# Designing a minibinder against a NigD-like beta sandwich

A tyrosine on one strand of the target offers a broad aromatic face, and the starting binder rests both a strand and a loop against it. The target is a NigD-like C-terminal beta sandwich domain-containing protein from Prevotellaceae, and the binder has 68 residues. All structures here are computed, as is every verdict on whether a swap helps binding, hurts it or leaves it alone.

Target sequence: MRGDFAEAVVNSNKQVAKIITDDGDEMLVTSPYTAKWIAKADTTYRCMLYYNKVEGKAEVVSMGQVPCAAIVPLSKFEKELKTDPVKFESTWMSKTGRYLNLSIQVKSGVTDDTTAVQSLAIVSDTLITHSDGKQIRNLILHHDQGNVPEYYSTQVYVSIPTNRIDADSVRISINSYDGEVVAKHRCR

Starting binder: RRRRRYRVSVQRITIRDPEGVRWLYIFYVKPEDDDDDDPKQFIFAVDPEDADAELAALAAEALRRARR

Here is the predicted structure of the unmutated complex.
């Protein structure tokens, strides 16, 4: 049994018929997979799955959606940029280069105030051009804890589609409980 | 035969991008007779327009997974 981040390719009947793993393995499924969260036909979802490889096909054991957060330019970010701390675990570029993945923990919990909500976004701050023409896209993790209590640690994965980065490298700044983390990844 | 009682609570996280806002529901599920352990957590992504309609069904699913 294997566990991978992947793209789930959905046919016209809202069934997953093909899986593309982050290592670039492209597999038909042994049987069409459906779930209520697959709301759109003829599209691709970002997911995390457990599966068996059976004669070159994927036998899906379980599949969950992974949220994508495409970058938002700071000039279009209509909220106050906040960097409330998270627990940083890792960032990595998928081998296909299509996603910059983020693994963090946020503090969360339930209050009587059901309107309490925290929020995440990936905000594009600057684009730096070096004298040799190489470009670096600077990103900031926006995290607003809001009035959400810090009772539990909650694991969150977010995939950042790389199609809008448009730079040779990306640099993401994340405020953590242990200080600022700056991670760099090559895009091209 | 009487089933073990569970407490189910929910929190959400919003994720913003240029196409709008997505929600994550985090369901916390814990037996009512267990004061010592942290609850199990089950996370589902939903579109905001469907969130109210899906809330009860997702809570029931989280509860089913916790009882396994």
């Amino acid at each position: 049994m294997r566990g991978d981040f992947a793209e789930a390719v959905v046919n016209s009947n809202k069934q997953v018929a093909k899986i593309i793993t982050d290592d670039g393995d492209e597999m038909l499924v042994t049987s069409p997979y459906t779930a209520k969260w697959i709301a759109k036909a003829d599209t691709t979802y970002r997911c995390m799955l457990y599966y068996n490889k059976v004669e070159g096909k994927a036998e899906v054991v379980s599949m969950g959606q992974v949220p994508c957060a495409a970058i938002v330019p700071l000039s279009k970010f209509e909220k106050e940029l906040k960097t409330d701390p998270v627990k940083f675990e890792s960032t990595w570029m998928s081998k296909t280069g299509r996603y910059l993945n983020l693994s963090i923990q946020v503090k969360s919990g339930v209050t009587d105030d059901t309107t309490a909500v925290q929020s995440l976004a990936i905000v594009s701050d600057t684009l730096i051009t070096h004298s040799d023409g190489k470009q670096i896209r600077n990103l900031i993790l926006h995290h607003d804890q809001g009035n959400v209590p810090e009772y539990y640690s909650t694991q969150v994965y977010v995939s950042i589609p790389t199609n809008r980065i448009d730079a040779d490298s990306v640099r993401i700044s994340i405020n953590s409980y242990d200080g600022e983390v700056v991670a760099k990844h090559r895009c091209r | 035969r009487r089933r073990r009682r569970y407490r189910v609570s929910v929190q959400r996280i919003t994720i913003r991008d240029p196409e709008g806002v997505r929600w994550l529901y985090i369901f916390y599920v814990k037996p009512e007779d267990d004061d010592d352990d942290d609850p199990k957590q089950f996370i589902f992504a939903v579109d905001p327009e469907d969130a109210d309609a899906e809330l009860a069904a997702l809570a029931a699913e989280a509860l089913r997974r916790a009882r396994r």

That tyrosine is target Y152. Nearby, the binder's first strand pairs backbone to backbone with target Q118 and L120. Each mutant is built on, and compared with, the best design so far, called the template.

## R22->Y and Y28->L

These second-strand swaps weaken the modelled interaction. In the template, binder R22 only grazes target C68, while binder Y28 hydrogen-bonds to target S108 and G109 and lies against V110 and Y152. Leucine may cover that patch poorly, but the mutant has no reliable placement to inspect.

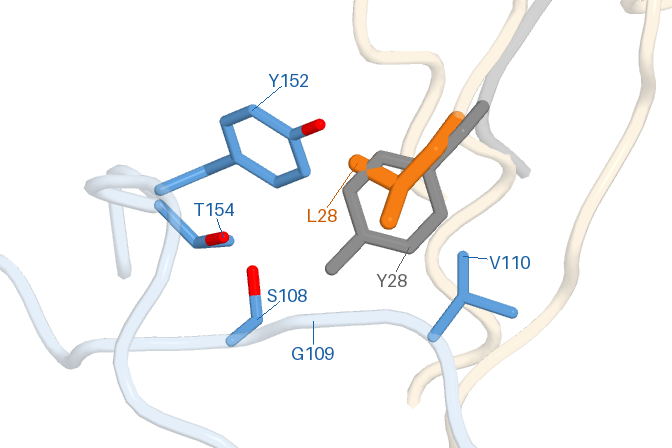
Binder Y28->L near target S108, G109, V110 and Y152, with the old side chain gray, the new one orange and target residues blue. Each close-up shows one of several predicted models, with close polar atoms joined by dashes; some don't hold up in repeat predictions, and the text doesn't count them.

## R16->Y and P39->K

The modelled interaction gets weaker. Binder R16, on the first strand, bonds to the backbone of target L120 and sits near the like-charged K79. Binder loop residue P39 rests on target Y152. Tyrosine would remove the repulsion, while lysine gives up a compact ring. Without a dependable pose, their effects cannot be separated.

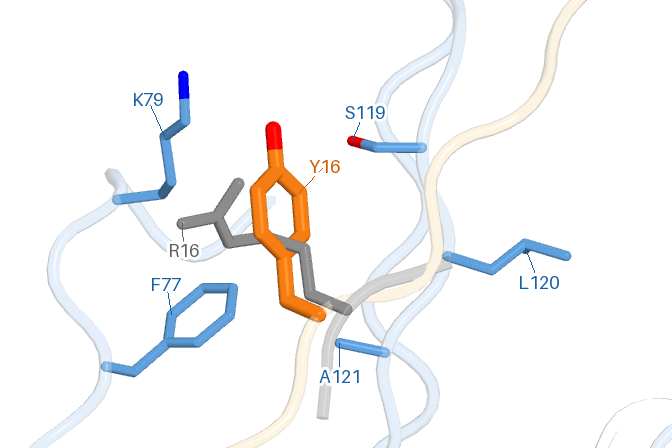
Binder R16->Y near target K79, L120 and A121.

## R12->L and I26->Y

This pair lowers the predicted strength of the interaction. In the template, first-strand R12 leans on target V117 and second-strand I26 on target T154. A tyrosine could crowd the latter site, though the mutant's position is too uncertain to tell.

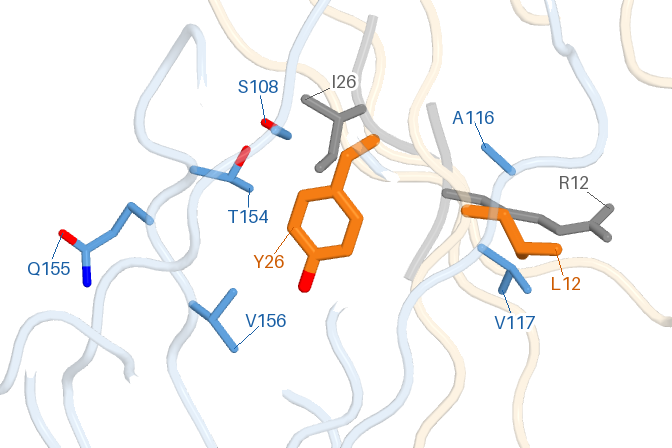
Binder R12->L and I26->Y near target V117 and T154.

## Q11->E and D38->S

A weaker modelled interaction results. Binder Q11, on the first strand, contacts target V148, and binder loop residue D38 just brushes target Y152. Glutamate would put a charge beside a nonpolar side chain, a possible cost, but no trustworthy complex emerges.

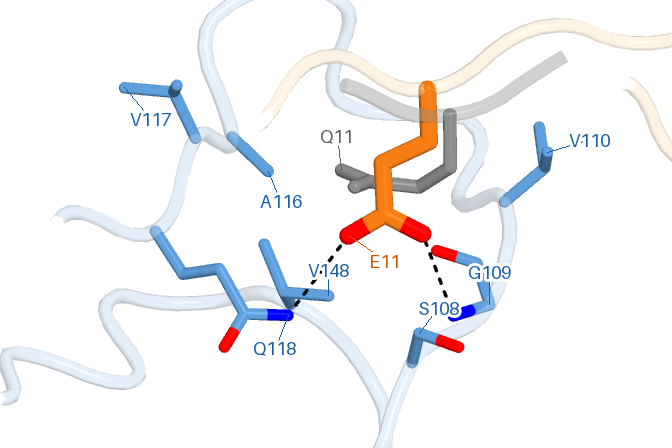
Binder Q11->E near target G109, V110 and V148.

## R12->T and L24->R

With these swaps, the modelled interaction loses strength. Threonine shortens the binder side chain that reaches target V117, and arginine replaces a second-strand leucine lying against target P67. Charge may suit that proline ring poorly, although the mutant cannot be placed with confidence.

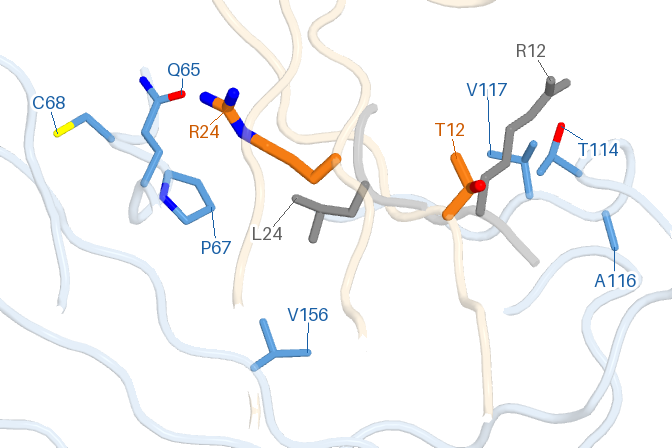
Binder R12->T and L24->R near target V117 and P67.

## I15->L and Q41->A

The mutant's modelled interaction is weaker. Binder I15, on the first strand, nestles against target P67 and A69. Binder Q41, on the third, hydrogen-bonds to target T154 and the backbone of S153. Alanine cannot make those side-chain bonds, which may explain the loss, but the pose is unresolved.

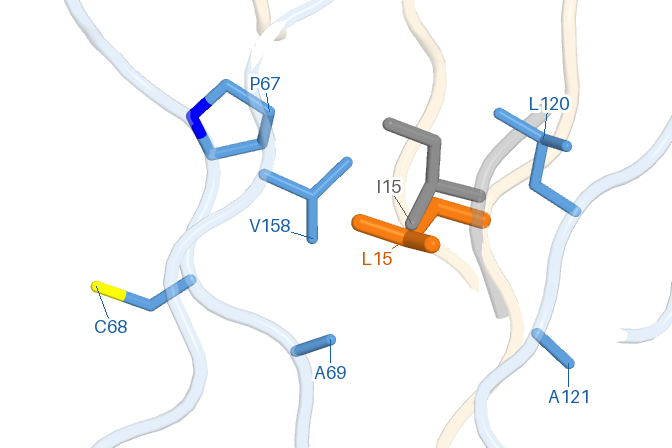
Binder I15->L near target P67, A69 and L120.

## R16->P and Y28->F

The modelled interaction gets stronger, and this mutant becomes the template. Binder P16 sheds the charge near target K79, fits against V72 and A121, and makes a backbone hydrogen bond with A70 in place of L120. Binder F28 loses the hydroxyl's hydrogen bonds but keeps a ring against target V110 and Y152. Elsewhere, binder R12 gains bonds to the backbone of target T114 and Q118, and binder I15 reaches target L120.

The mutant with Y16 also lacked the charge, so proline's shape may matter, though neither swap is tested alone.

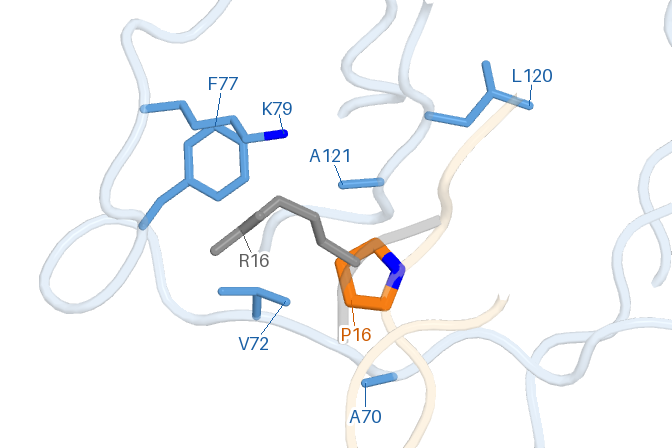
Binder R16->P near target A70, V72, K79 and A121.

## D17->Y and E19->A

These loop swaps leave the modelled interaction weaker. Binder D17 hardly meets the target, whereas Y17 lies on target P67 and C68 and bonds to the C68 backbone. However, A19 loses the salt bridge that binder E19 makes with target K40. Binder D47 pairs with that lysine instead, perhaps an inadequate substitute.

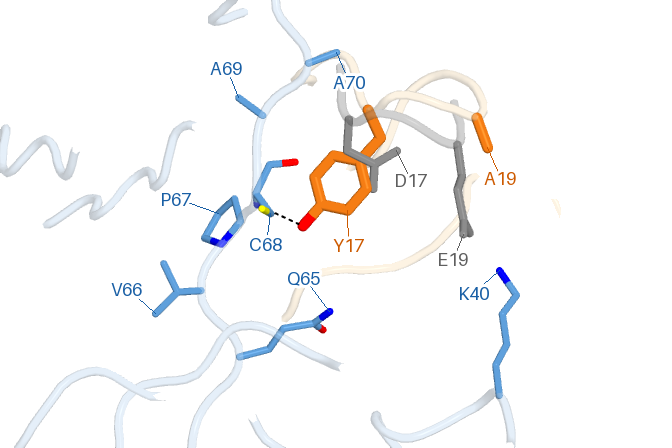
Binder D17->Y and E19->A near target K40, P67 and C68.

## S9->V and Q41->E

The modelled interaction weakens sharply. Binder S9, on the first strand, touches target V110, a reasonable neighbor for valine. Glutamate matches binder Q41 in size but lacks the amide that can donate a hydrogen bond near target S153 and T154. That is a plausible cause, with no credible pose to check it against.

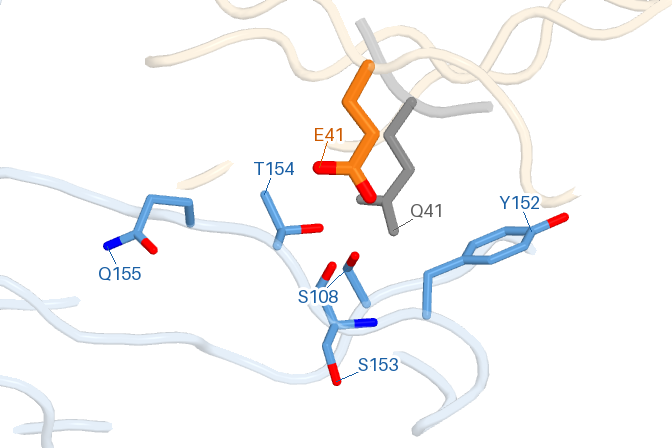
Binder Q41->E near target S153 and T154.

## D50->L and A57->D

This pair strengthens the modelled interaction and is carried forward. Binder loop position 50 makes no lasting target contact with either residue. On the binder's helix, A57 has none either, but D57 forms a salt bridge with target K36. Binder R22 also gains a hydrogen bond to target Q65. The new charge pair is the likeliest explanation, though L50 could act indirectly.

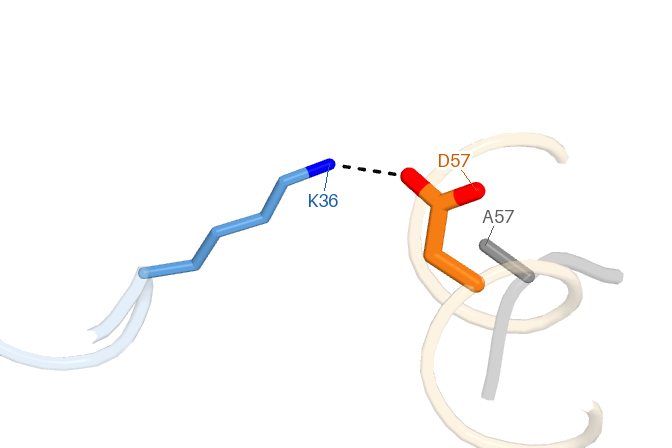
Binder A57->D near target K36.

## Q11->R and Q41->T

A much weaker modelled interaction follows. Binder R11 keeps the template's hydrogen bond to the backbone of target G109 and adds bonds to T111 and the D113 backbone. The short binder T41, however, only skims target S153 and T154, and binder R22 lets go of target Q65. Every mutant that replaces Q41 fares worse, suggesting that its reach and amide both matter, although each carries a second swap.

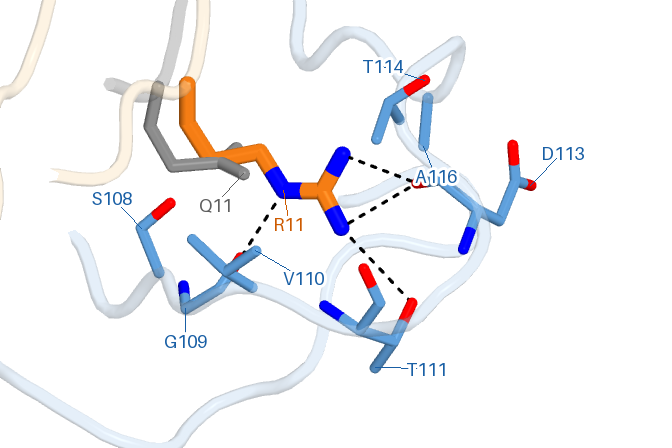
Binder Q11->R near target G109, T111 and D113.

## I15->L and L24->E

The predicted interaction falls off steeply. Binder L15 touches the same target residues as I15: P67, A69, L120 and V158. Binder L24 lightly touches target P67 and V156, while E24 grazes only P67. The binder's third strand also loses packing against target T154 and Q65. Charge near a nonpolar patch may be responsible, as with R24, but both mutants with L15 also lose ground.

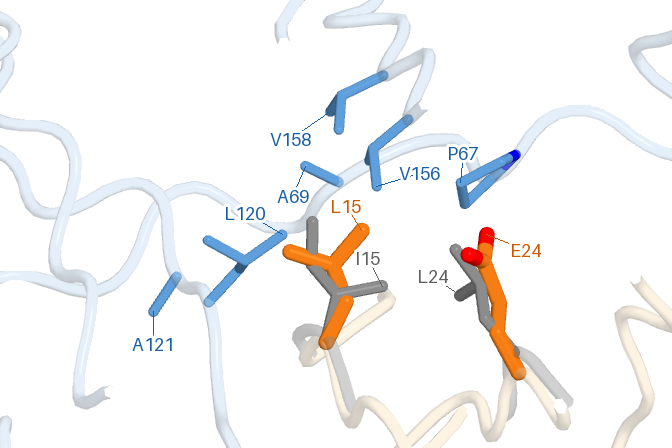
Binder I15->L and L24->E near target P67, L120, V156 and V158.

## R12->F and I43->W

Here the modelled interaction is far weaker. Binder F12 keeps arginine's contact with target V117 and its backbone bond to Q118. On the third strand, binder I43 rests on target T154, whereas W43 lies against Q65. Binder I15, R22 and F28 each lose some packing, so the bulky rings may shift how the binder sits.

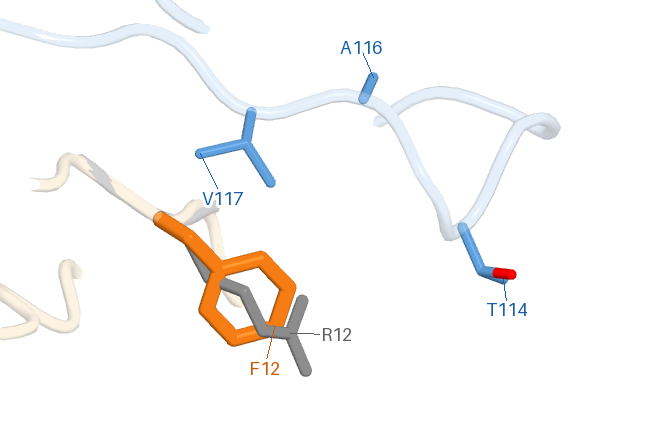
Binder R12->F near target T114, A116 and V117.

## I26->L and F28->W

These second-strand swaps greatly weaken the modelled interaction. Binder L26 still meets target T154, and binder W28 keeps phenylalanine's neighbors, target S108, G109 and Y152, while adding V110. Binder S9 loses target V110, and binder R22 loses packing on target Q65. These small changes do not explain so large a drop.

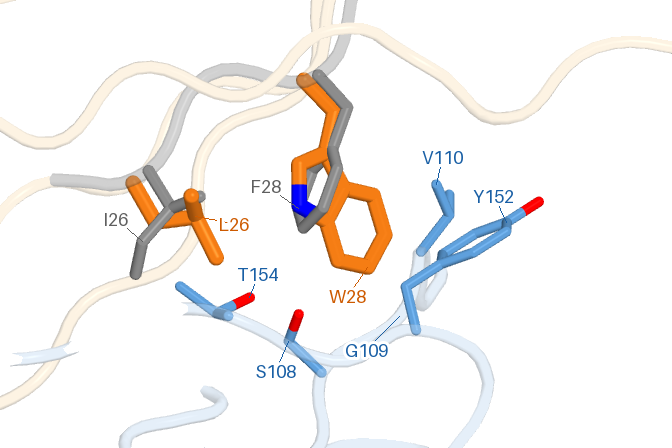
Binder F28->W and I26->L near target V110, Y152 and T154.

## R22->M and I43->P

The modelled interaction gains strength, giving a new template. Binder M22 gives up arginine's hydrogen bond to target Q65 but still lies along Q65 and P67. Binder P43 drops isoleucine's contact with target T154 and has no stable partner. Meanwhile, binder L24 settles on target V156 and binder A45 on target P67. Less charge and bulk may let the sheet sit closer, but the credit cannot be divided.

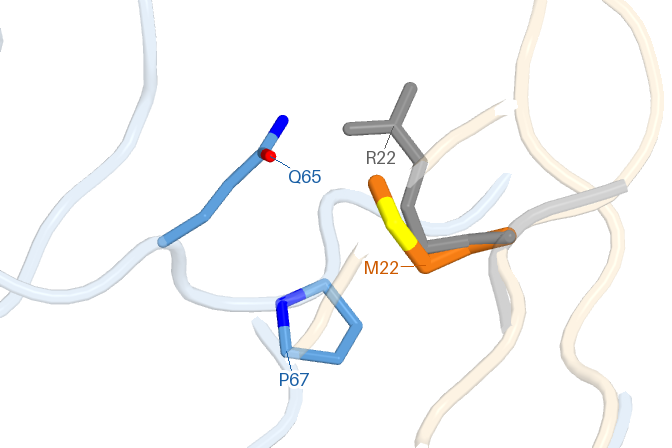
Binder R22->M near target Q65 and P67.

## The resulting design

The best design carries R16->P, R22->M, Y28->F, I43->P, D50->L and A57->D. Its modelled interaction is far stronger than the starting binder's, and its interface is predicted with confidence.

Final binder: RRRRRYRVSVQRITIPDPEGVMWLYIFFVKPEDDDDDDPKQFPFAVDPELADAELADLAAEALRRARR

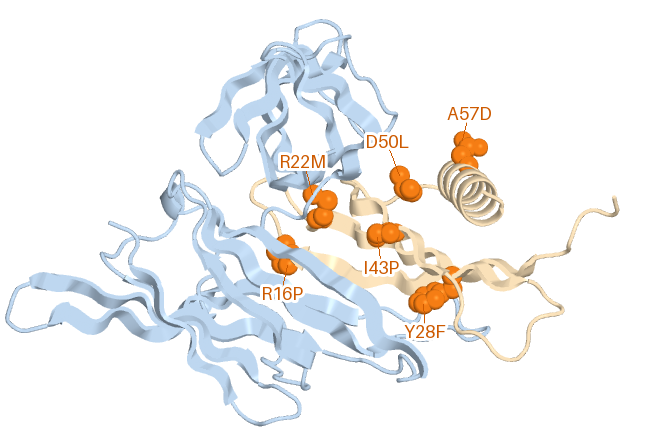
The final complex, with the target pale blue, the binder pale orange and side chains that differ from the start as orange spheres.

## What this target wants

The predictions favor a binder strand that pairs with target Q118 and L120 through positions 12 and 14, with arginine at 12, isoleucines at 13 and 15, and a proline at 16 against target V72 and A121. They favor nonpolar side chains on the second strand: methionine at 22 by target P67, leucine at 24 on V156, isoleucine at 26 on T154 and phenylalanine at 28 on Y152. The preferred polar anchors are binder Q41, bonding to target S153 and T154, and binder E19 and D57, pairing with target K40 and K36.

They disfavor replacing binder Q41, putting charge at 24, or placing tryptophan at 28 or 43. Because the swaps come in pairs, each preference for a single position remains an inference.